The surface this binder covers is a stretch of beta sheet, with neighbouring loops and one side of a helix, on a bacterial HicA family toxin from a type II toxin-antitoxin system. It is largely polar and rich in arginine, with an isoleucine and a tyrosine offering nonpolar footholds.

Target sequence: MKREKLLAKARNNPKGLRFADLCKLAEDYGFRFRRQEGSHRIFRRDGVPRRLNFQPGRNGMAKEYQVHQLLELIDEYGEEG

Starting minibinder, 65 residues: MKNILSREEEKKRFEETLKTIAQRMKEEDLSEEEKEVFLDFMEAAIQAFEHGDDYKDYLDFLLNQ

Backbone model:
Amino acid sequence: MKREKLLAKARNNPKGLRFADLCKLAEDYGFRFRRQEGSHRIFRRDGVPRRLNFQPGRNGMAKEYQVHQLLELIDEYGEEG
Amino acid sequence: MKNILSREEEKKRFEETLKTIAQRMKEEDLSEEEKEVFLDFMEAAIQAFEHGDDYKDYLDFLLNQ
Repeated sequence: MKREKLLAKARNNPKGLRFADLCKLAEDYGFRFRRQEGSHRIFRRDGVPRRLNFQPGRNGMAKEYQVHQLLELIDEYGEEG
Repeated sequence: MKNILSREEEKKRFEETLKTIAQRMKEEDLSEEEKEVFLDFMEAAIQAFEHGDDYKDYLDFLLNQ
């Protein structure tokens, strides 16, 4: 799926986003995978001071507040990545 | 006979636990990478607490380091 369609999916239905889609969306917008500690996946983007620490929710879904964290950073720091 | 903390008491205990973890981080001879992992989990614990997620999972990770 192209990154613009994935972004629209996350904006329109953050409760319905899969965890794998959340991680892919982060990478599509310049957040590089740094490390995994247990079930936690940590992402960073150059020029963005916030750290992303994603953990899967139930049934392989993303946690809604973590989707919002990523969307806020994309909105604030731009789609360049 | 369970003791249920008020939200205010739970927040104070959470903040005290973070202070304890931060103090231990300063006292231990951690590598820069280990410090970054601590910061990643401390920030995530705060976000989990604020959003009603399982913040104790994050704290348990930090306390067992």

All structures and changes in binding described here come from prediction, not measurement. The binder lays its second helix across the site, assisted by the following loop and third helix. Each trial modifies the working design, meaning the best so far, and is compared with it.

Trial 1, F41->S, is predicted to weaken binding. Binder F41, in helix 2, rests against target E37, H40 and I42 on the sheet. With serine there is no reliable model of the complex, plausibly because a small polar group cannot replace the ring's broad contact.

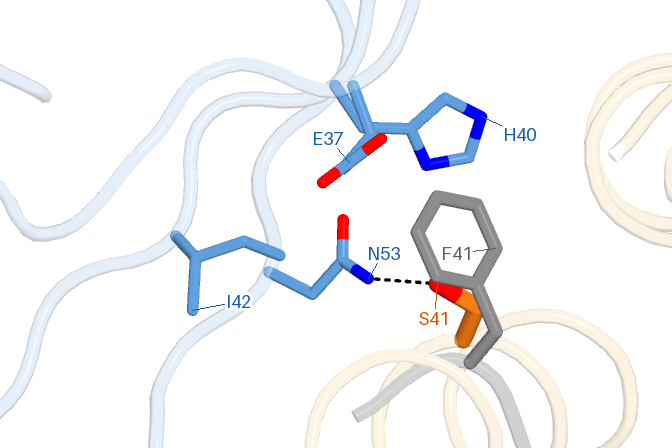
F41->S beside target E37, H40 and I42, with the old side chain gray, the new one orange and target residues blue. Dashes in these pictures mark polar contacts in a single prediction; the description keeps to bonds found in a majority of the models.

Trial 2 combines F41->Y with H51->P and ranks far lower. Tyrosine adds a hydroxyl to the ring facing the sheet, while proline replaces a histidine that touches target Y65 and may distort the end of helix 2. The binder's placement becomes uncertain, and either substitution could be responsible.

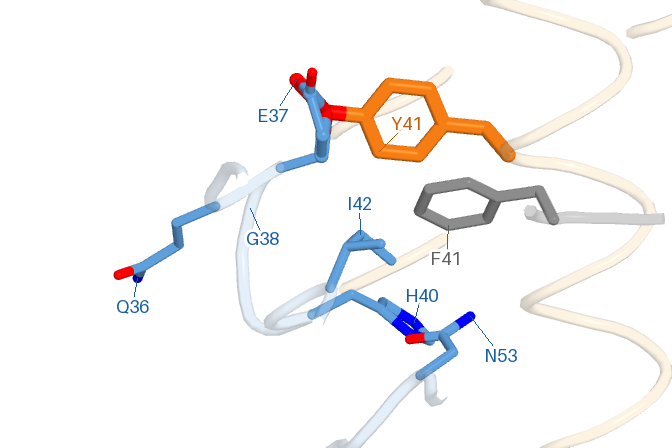
F41->Y with target E37, H40, I42 and N53.

In trial 3, L39->A and F41->A together lower the predicted affinity. They trim away the leucine lying against target R51 and the ring covering target I42, and no dependable binding mode emerges. This fits a need for the ring, though the leucine's share is unknown. The starting sequence remains the working design.

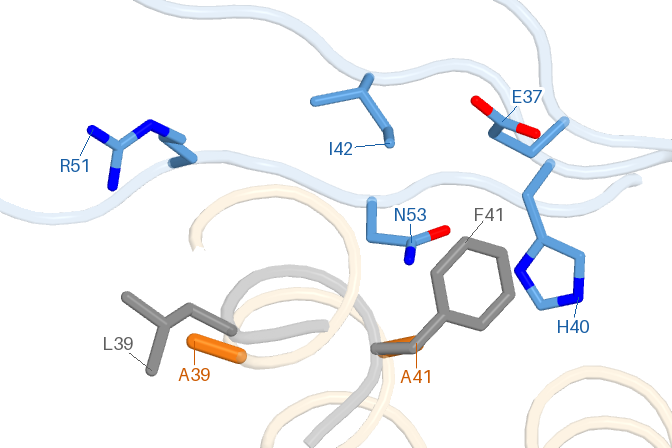
L39->A and F41->A near target E37, H40, I42 and R51.

Trial 4 makes E36->D and D40->A, both in helix 2, and is expected to give a far stronger binder. Binder E36 only grazes the target, whereas D36 forms salt bridges with target R44 and R51. Position 40 gives up its own salt bridge to that R51, but the alanine sits against both it and target I42. Binder E43 also gains a hydrogen bond to the target backbone at R51. A methyl group probably suits the nonpolar isoleucine better than a carboxylate, which is costly to strip of water, although this trial alone cannot divide the credit. Both substitutions are kept.

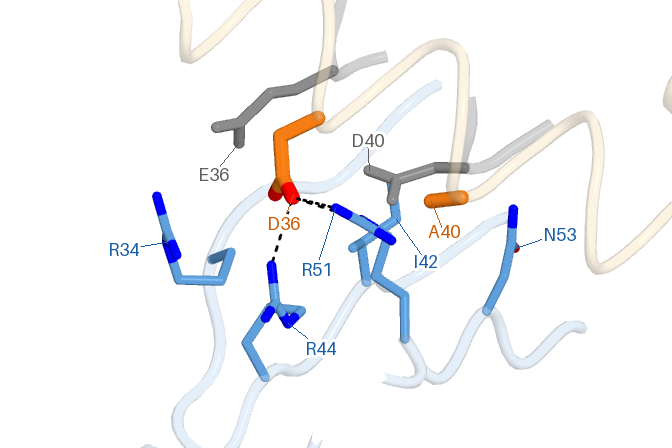
E36->D and D40->A facing target I42, R44 and R51.

Trial 5 pairs D36->E with A40->H, and predicted affinity is much lower. The acid bridging target R44 and R51 grows longer, and a ring replaces the methyl beside target I42. Crowding at binder position 40 is a reasonable guess, but there is no trustworthy complex to inspect.

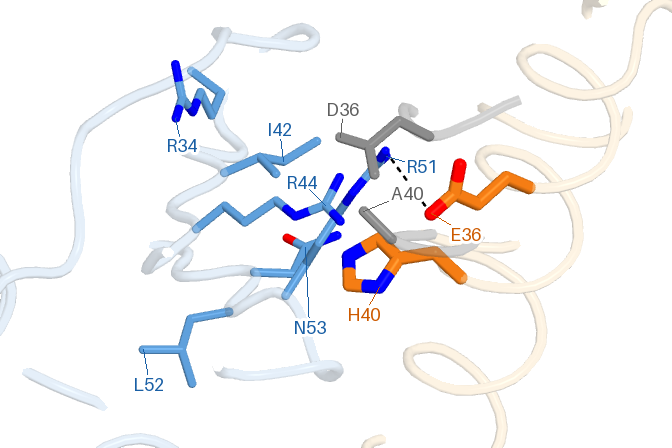
D36->E and A40->H among target I42, R44, R51 and N53.

Trial 6, A48->P, ranks far lower. Binder A48 only brushes target Y65, so little direct contact is at stake, yet the variant finds no convincing placement. Proline lacks the amide hydrogen that helical hydrogen bonding needs and may disrupt helix 2.

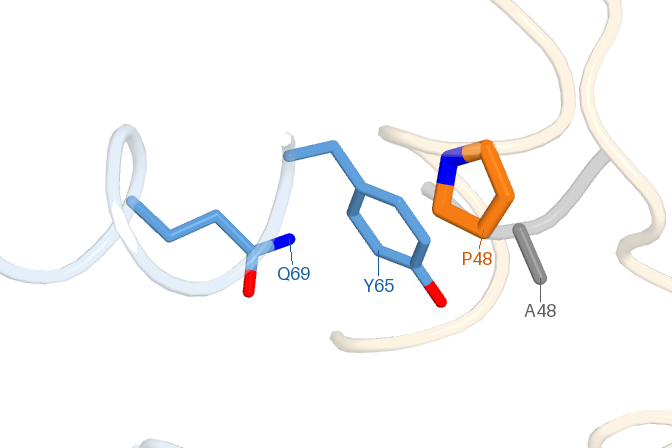
A48->P near target Y65 and Q69.

Trial 7 makes D36->E alone and is predicted to strengthen binding. Glutamate keeps the salt bridges to target R44 and R51. Its extra reach may let the helix settle differently: binder V37 now meets target I42, while binder Q47 loses its hydrogen bond to target Q69. This becomes the working design. It differs from the start only by D40->A, which therefore accounts for the large gain so far. The result also points to the histidine as the problem in trial 5.

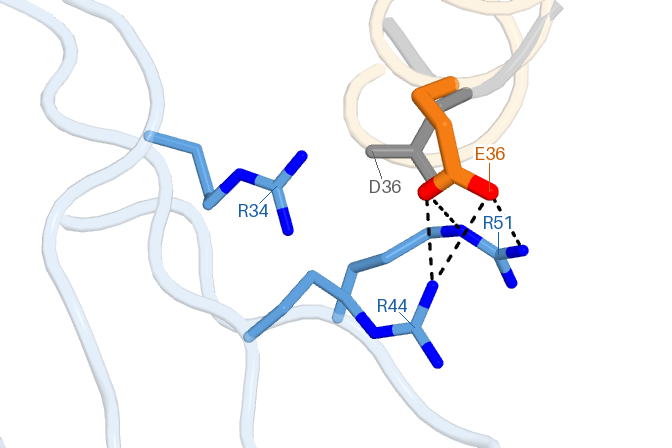
D36->E with target R34, R44 and R51.

With E36->D and E43->D, trial 8 is expected to yield a weaker binder. Position 36 retains both salt bridges. The shorter acid at 43, however, trades its salt bridge and hydrogen bond with target R51 for a pairing with target R50, and binder A40 loses a backbone hydrogen bond to target N53. Those losses may matter, but aspartate at 36 already ranks below glutamate, so the cost of E43->D is unresolved.

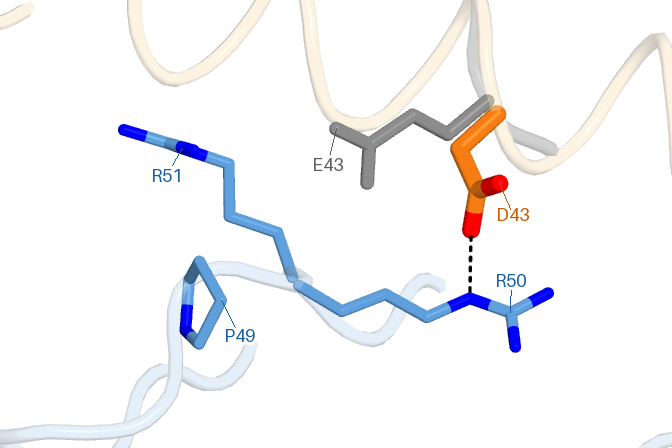
E43->D beside target P49, R50 and R51.

Trial 9, D57->Y in helix 3, lowers predicted affinity. The aspartate hydrogen-bonds to target H40 and Q55, while tyrosine merely leans on the histidine. Binder Y58 also loses a hydrogen bond to target Q66. Added bulk seems a poor exchange for these polar interactions.

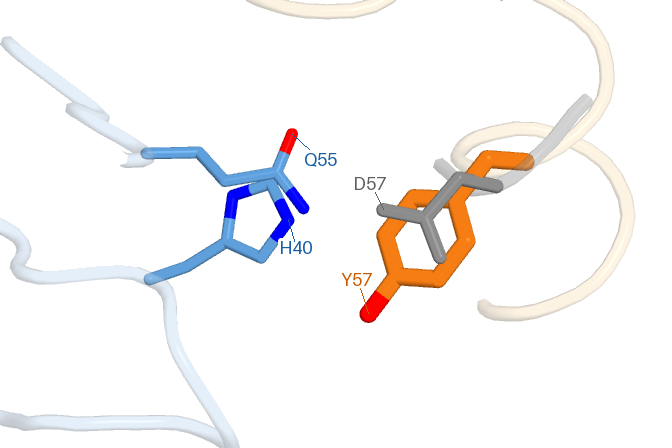
D57->Y with target H40 and Q55.

Trial 10 introduces A48->L and is predicted to weaken binding greatly. The alanine's light touch on target Y65 gives way to an uncertain complex. Leucine is comfortable in helices, so backbone disruption is unlikely to explain both this result and the proline's. The position may simply have room only for a small residue.

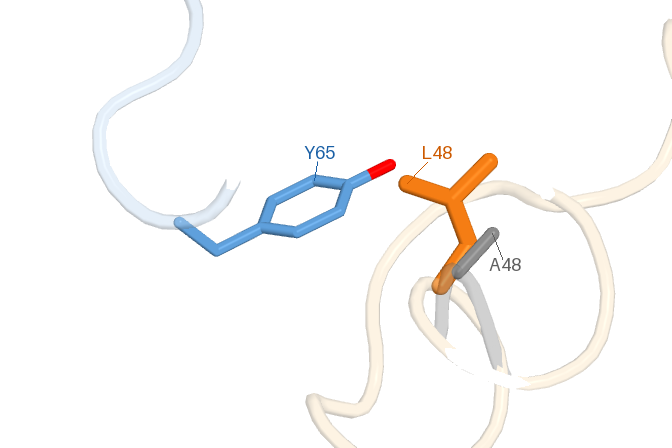
A48->L near target Y65, with the variant overlaid on the earlier design's pose.

In trial 11, F61->Q ranks lower. The phenylalanine in helix 3 lies against target E37, whereas glutamine makes no lasting contact, and binder V37 shifts from target I42 to target E37. A flat ring probably covers the glutamate's methylene groups better than a flexible amide does.

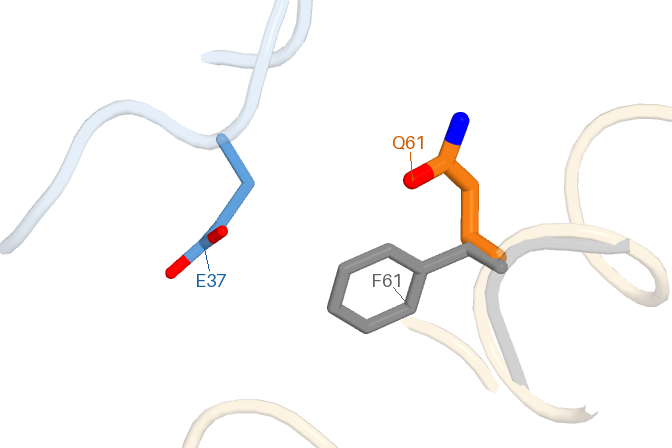
F61->Q beside target E37.

Trial 12 joins A40->R with Y58->E and is expected to produce a much weaker binder. Arginine brings bulk and positive charge to where alanine nestles by target I42 and R51. Glutamate removes a ring that touches target H40, along with the tyrosine's hydrogen bond to target Q66. Either could hurt, and the modelled complex is too uncertain to separate them.

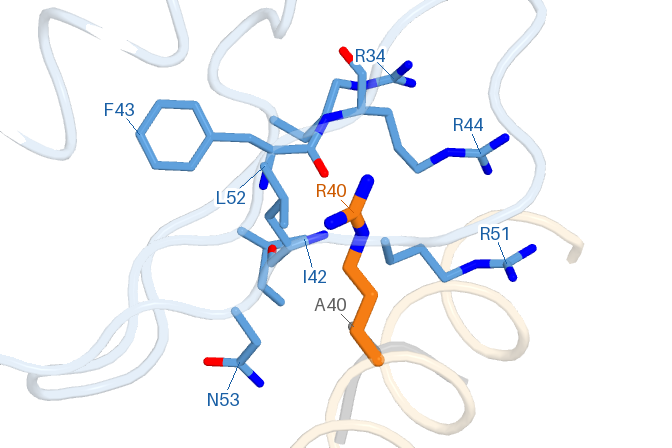
A40->R overlaid on the earlier design's pose, among target I42, R44, R51 and N53.

For trial 13, E36->A with Q47->A, predicted affinity is far lower. Binder A36 still touches target R51 but cannot form the two salt bridges. Binder E33 switches from target R35 to R51, and the contacts of binder L39 with target R51 and binder A40 with target I42 disappear. Since binder A47 makes closer contact with target Y65, the missing acid is the likelier cause, though it is not tested alone.

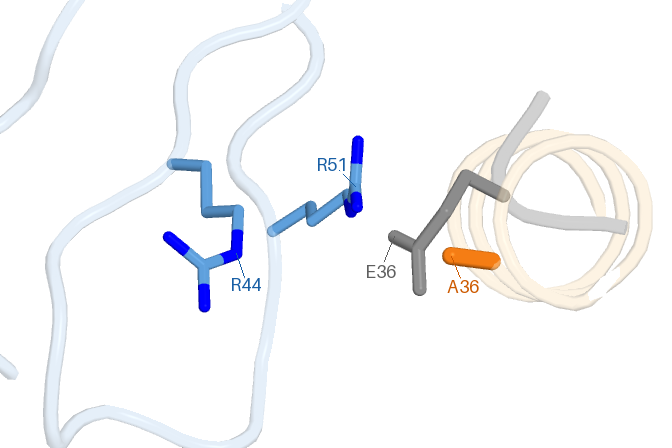
E36->A facing target R44 and R51.

Trial 14, Q47->L, is predicted to strengthen binding. In the working design this helix 2 glutamine hardly reaches target Y65 and Q69, whereas leucine sits against both. A nonpolar side chain presumably gains more from covering the tyrosine ring than does an amide that has lost its hydrogen bond. The leucine is carried forward.

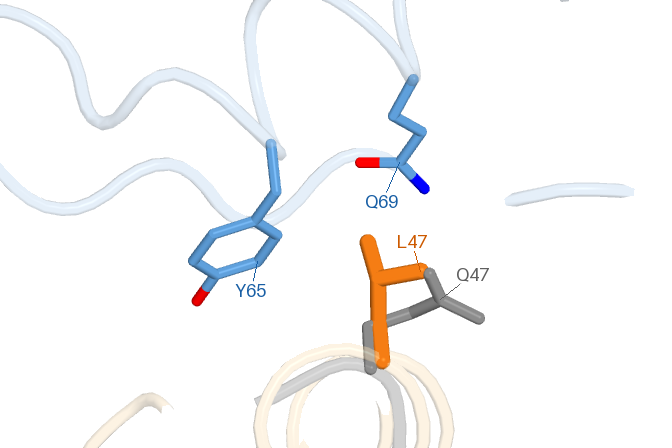
Q47->L with target Y65 and Q69.

Trial 15, F61->Y, leaves predicted affinity essentially unchanged. Tyrosine rests on target E37 just as phenylalanine does. Taken with the glutamine result, this suggests that the ring matters and the hydroxyl adds little. The working design keeps F61.

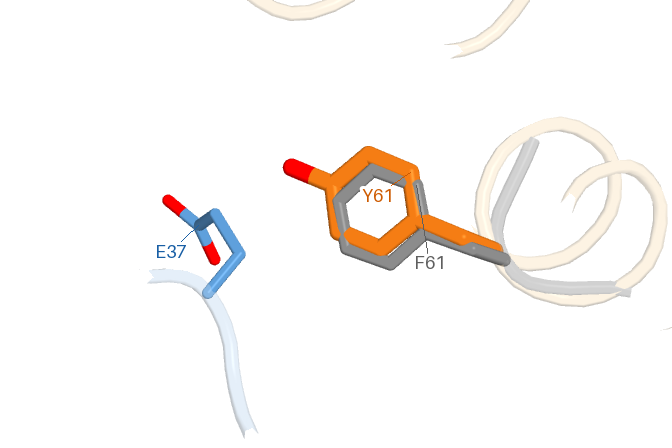
F61->Y beside target E37.

Trial 16 makes D53->A in the loop after helix 2 and ranks about the same. A salt bridge to target K63 and a hydrogen bond to target Y65 vanish, but alanine still touches that tyrosine, and binder A48 now rests on it too. The polar bonds may be worth little in competition with water, or the new contact may offset them. The substitution is not kept.

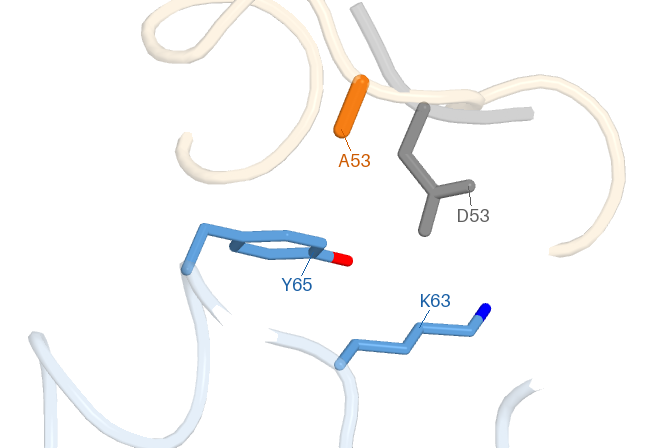
D53->A near target K63 and Y65.

The best design is that of trial 14. It carries D40->A and Q47->L, ranks far higher than the start, and has a confidently predicted interface.

Final sequence: MKNILSREEEKKRFEETLKTIAQRMKEEDLSEEEKEVFLAFMEAAILAFEHGDDYKDYLDFLLNQ

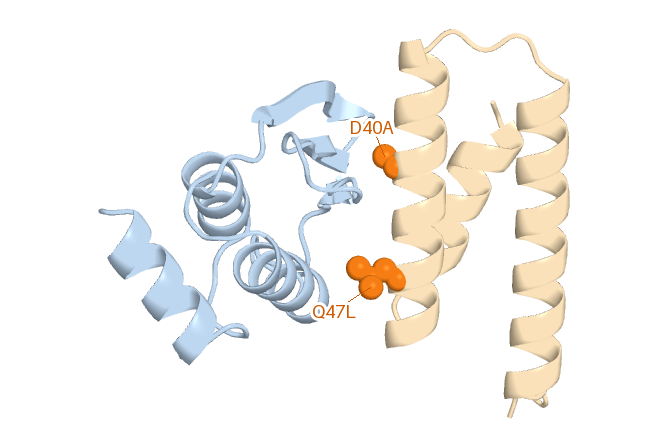
The final complex, with the target pale blue, the binder pale orange and side chains that differ from the start as orange spheres.

Against this target, the predictions favor an intact helix with a nonpolar centre and acids around it. In the centre, binder position 40 does best with a small alanine against target I42 and R51, beside phenylalanine at 41 on the sheet. Further along, leucine at 47 covers target Y65 and Q69, and 48 stays alanine. Glutamate is preferred to aspartate at binder position 36 for reaching target R44 and R51. Binder E33 and E43 also pair with arginines, though their separate contributions are untested. On helix 3, the predictions favor a hydrogen-bonding aspartate at 57 and an aromatic ring at 61, while the loop's charge at 53 appears dispensable.

They argue against charge or bulk at binder position 40, small residues at 41, proline or leucine at 48, and probably loss of the acid at 36. Even on this arginine-rich surface, a salt bridge is not automatically an asset: next to the target's isoleucine, a plain methyl group is predicted to serve far better.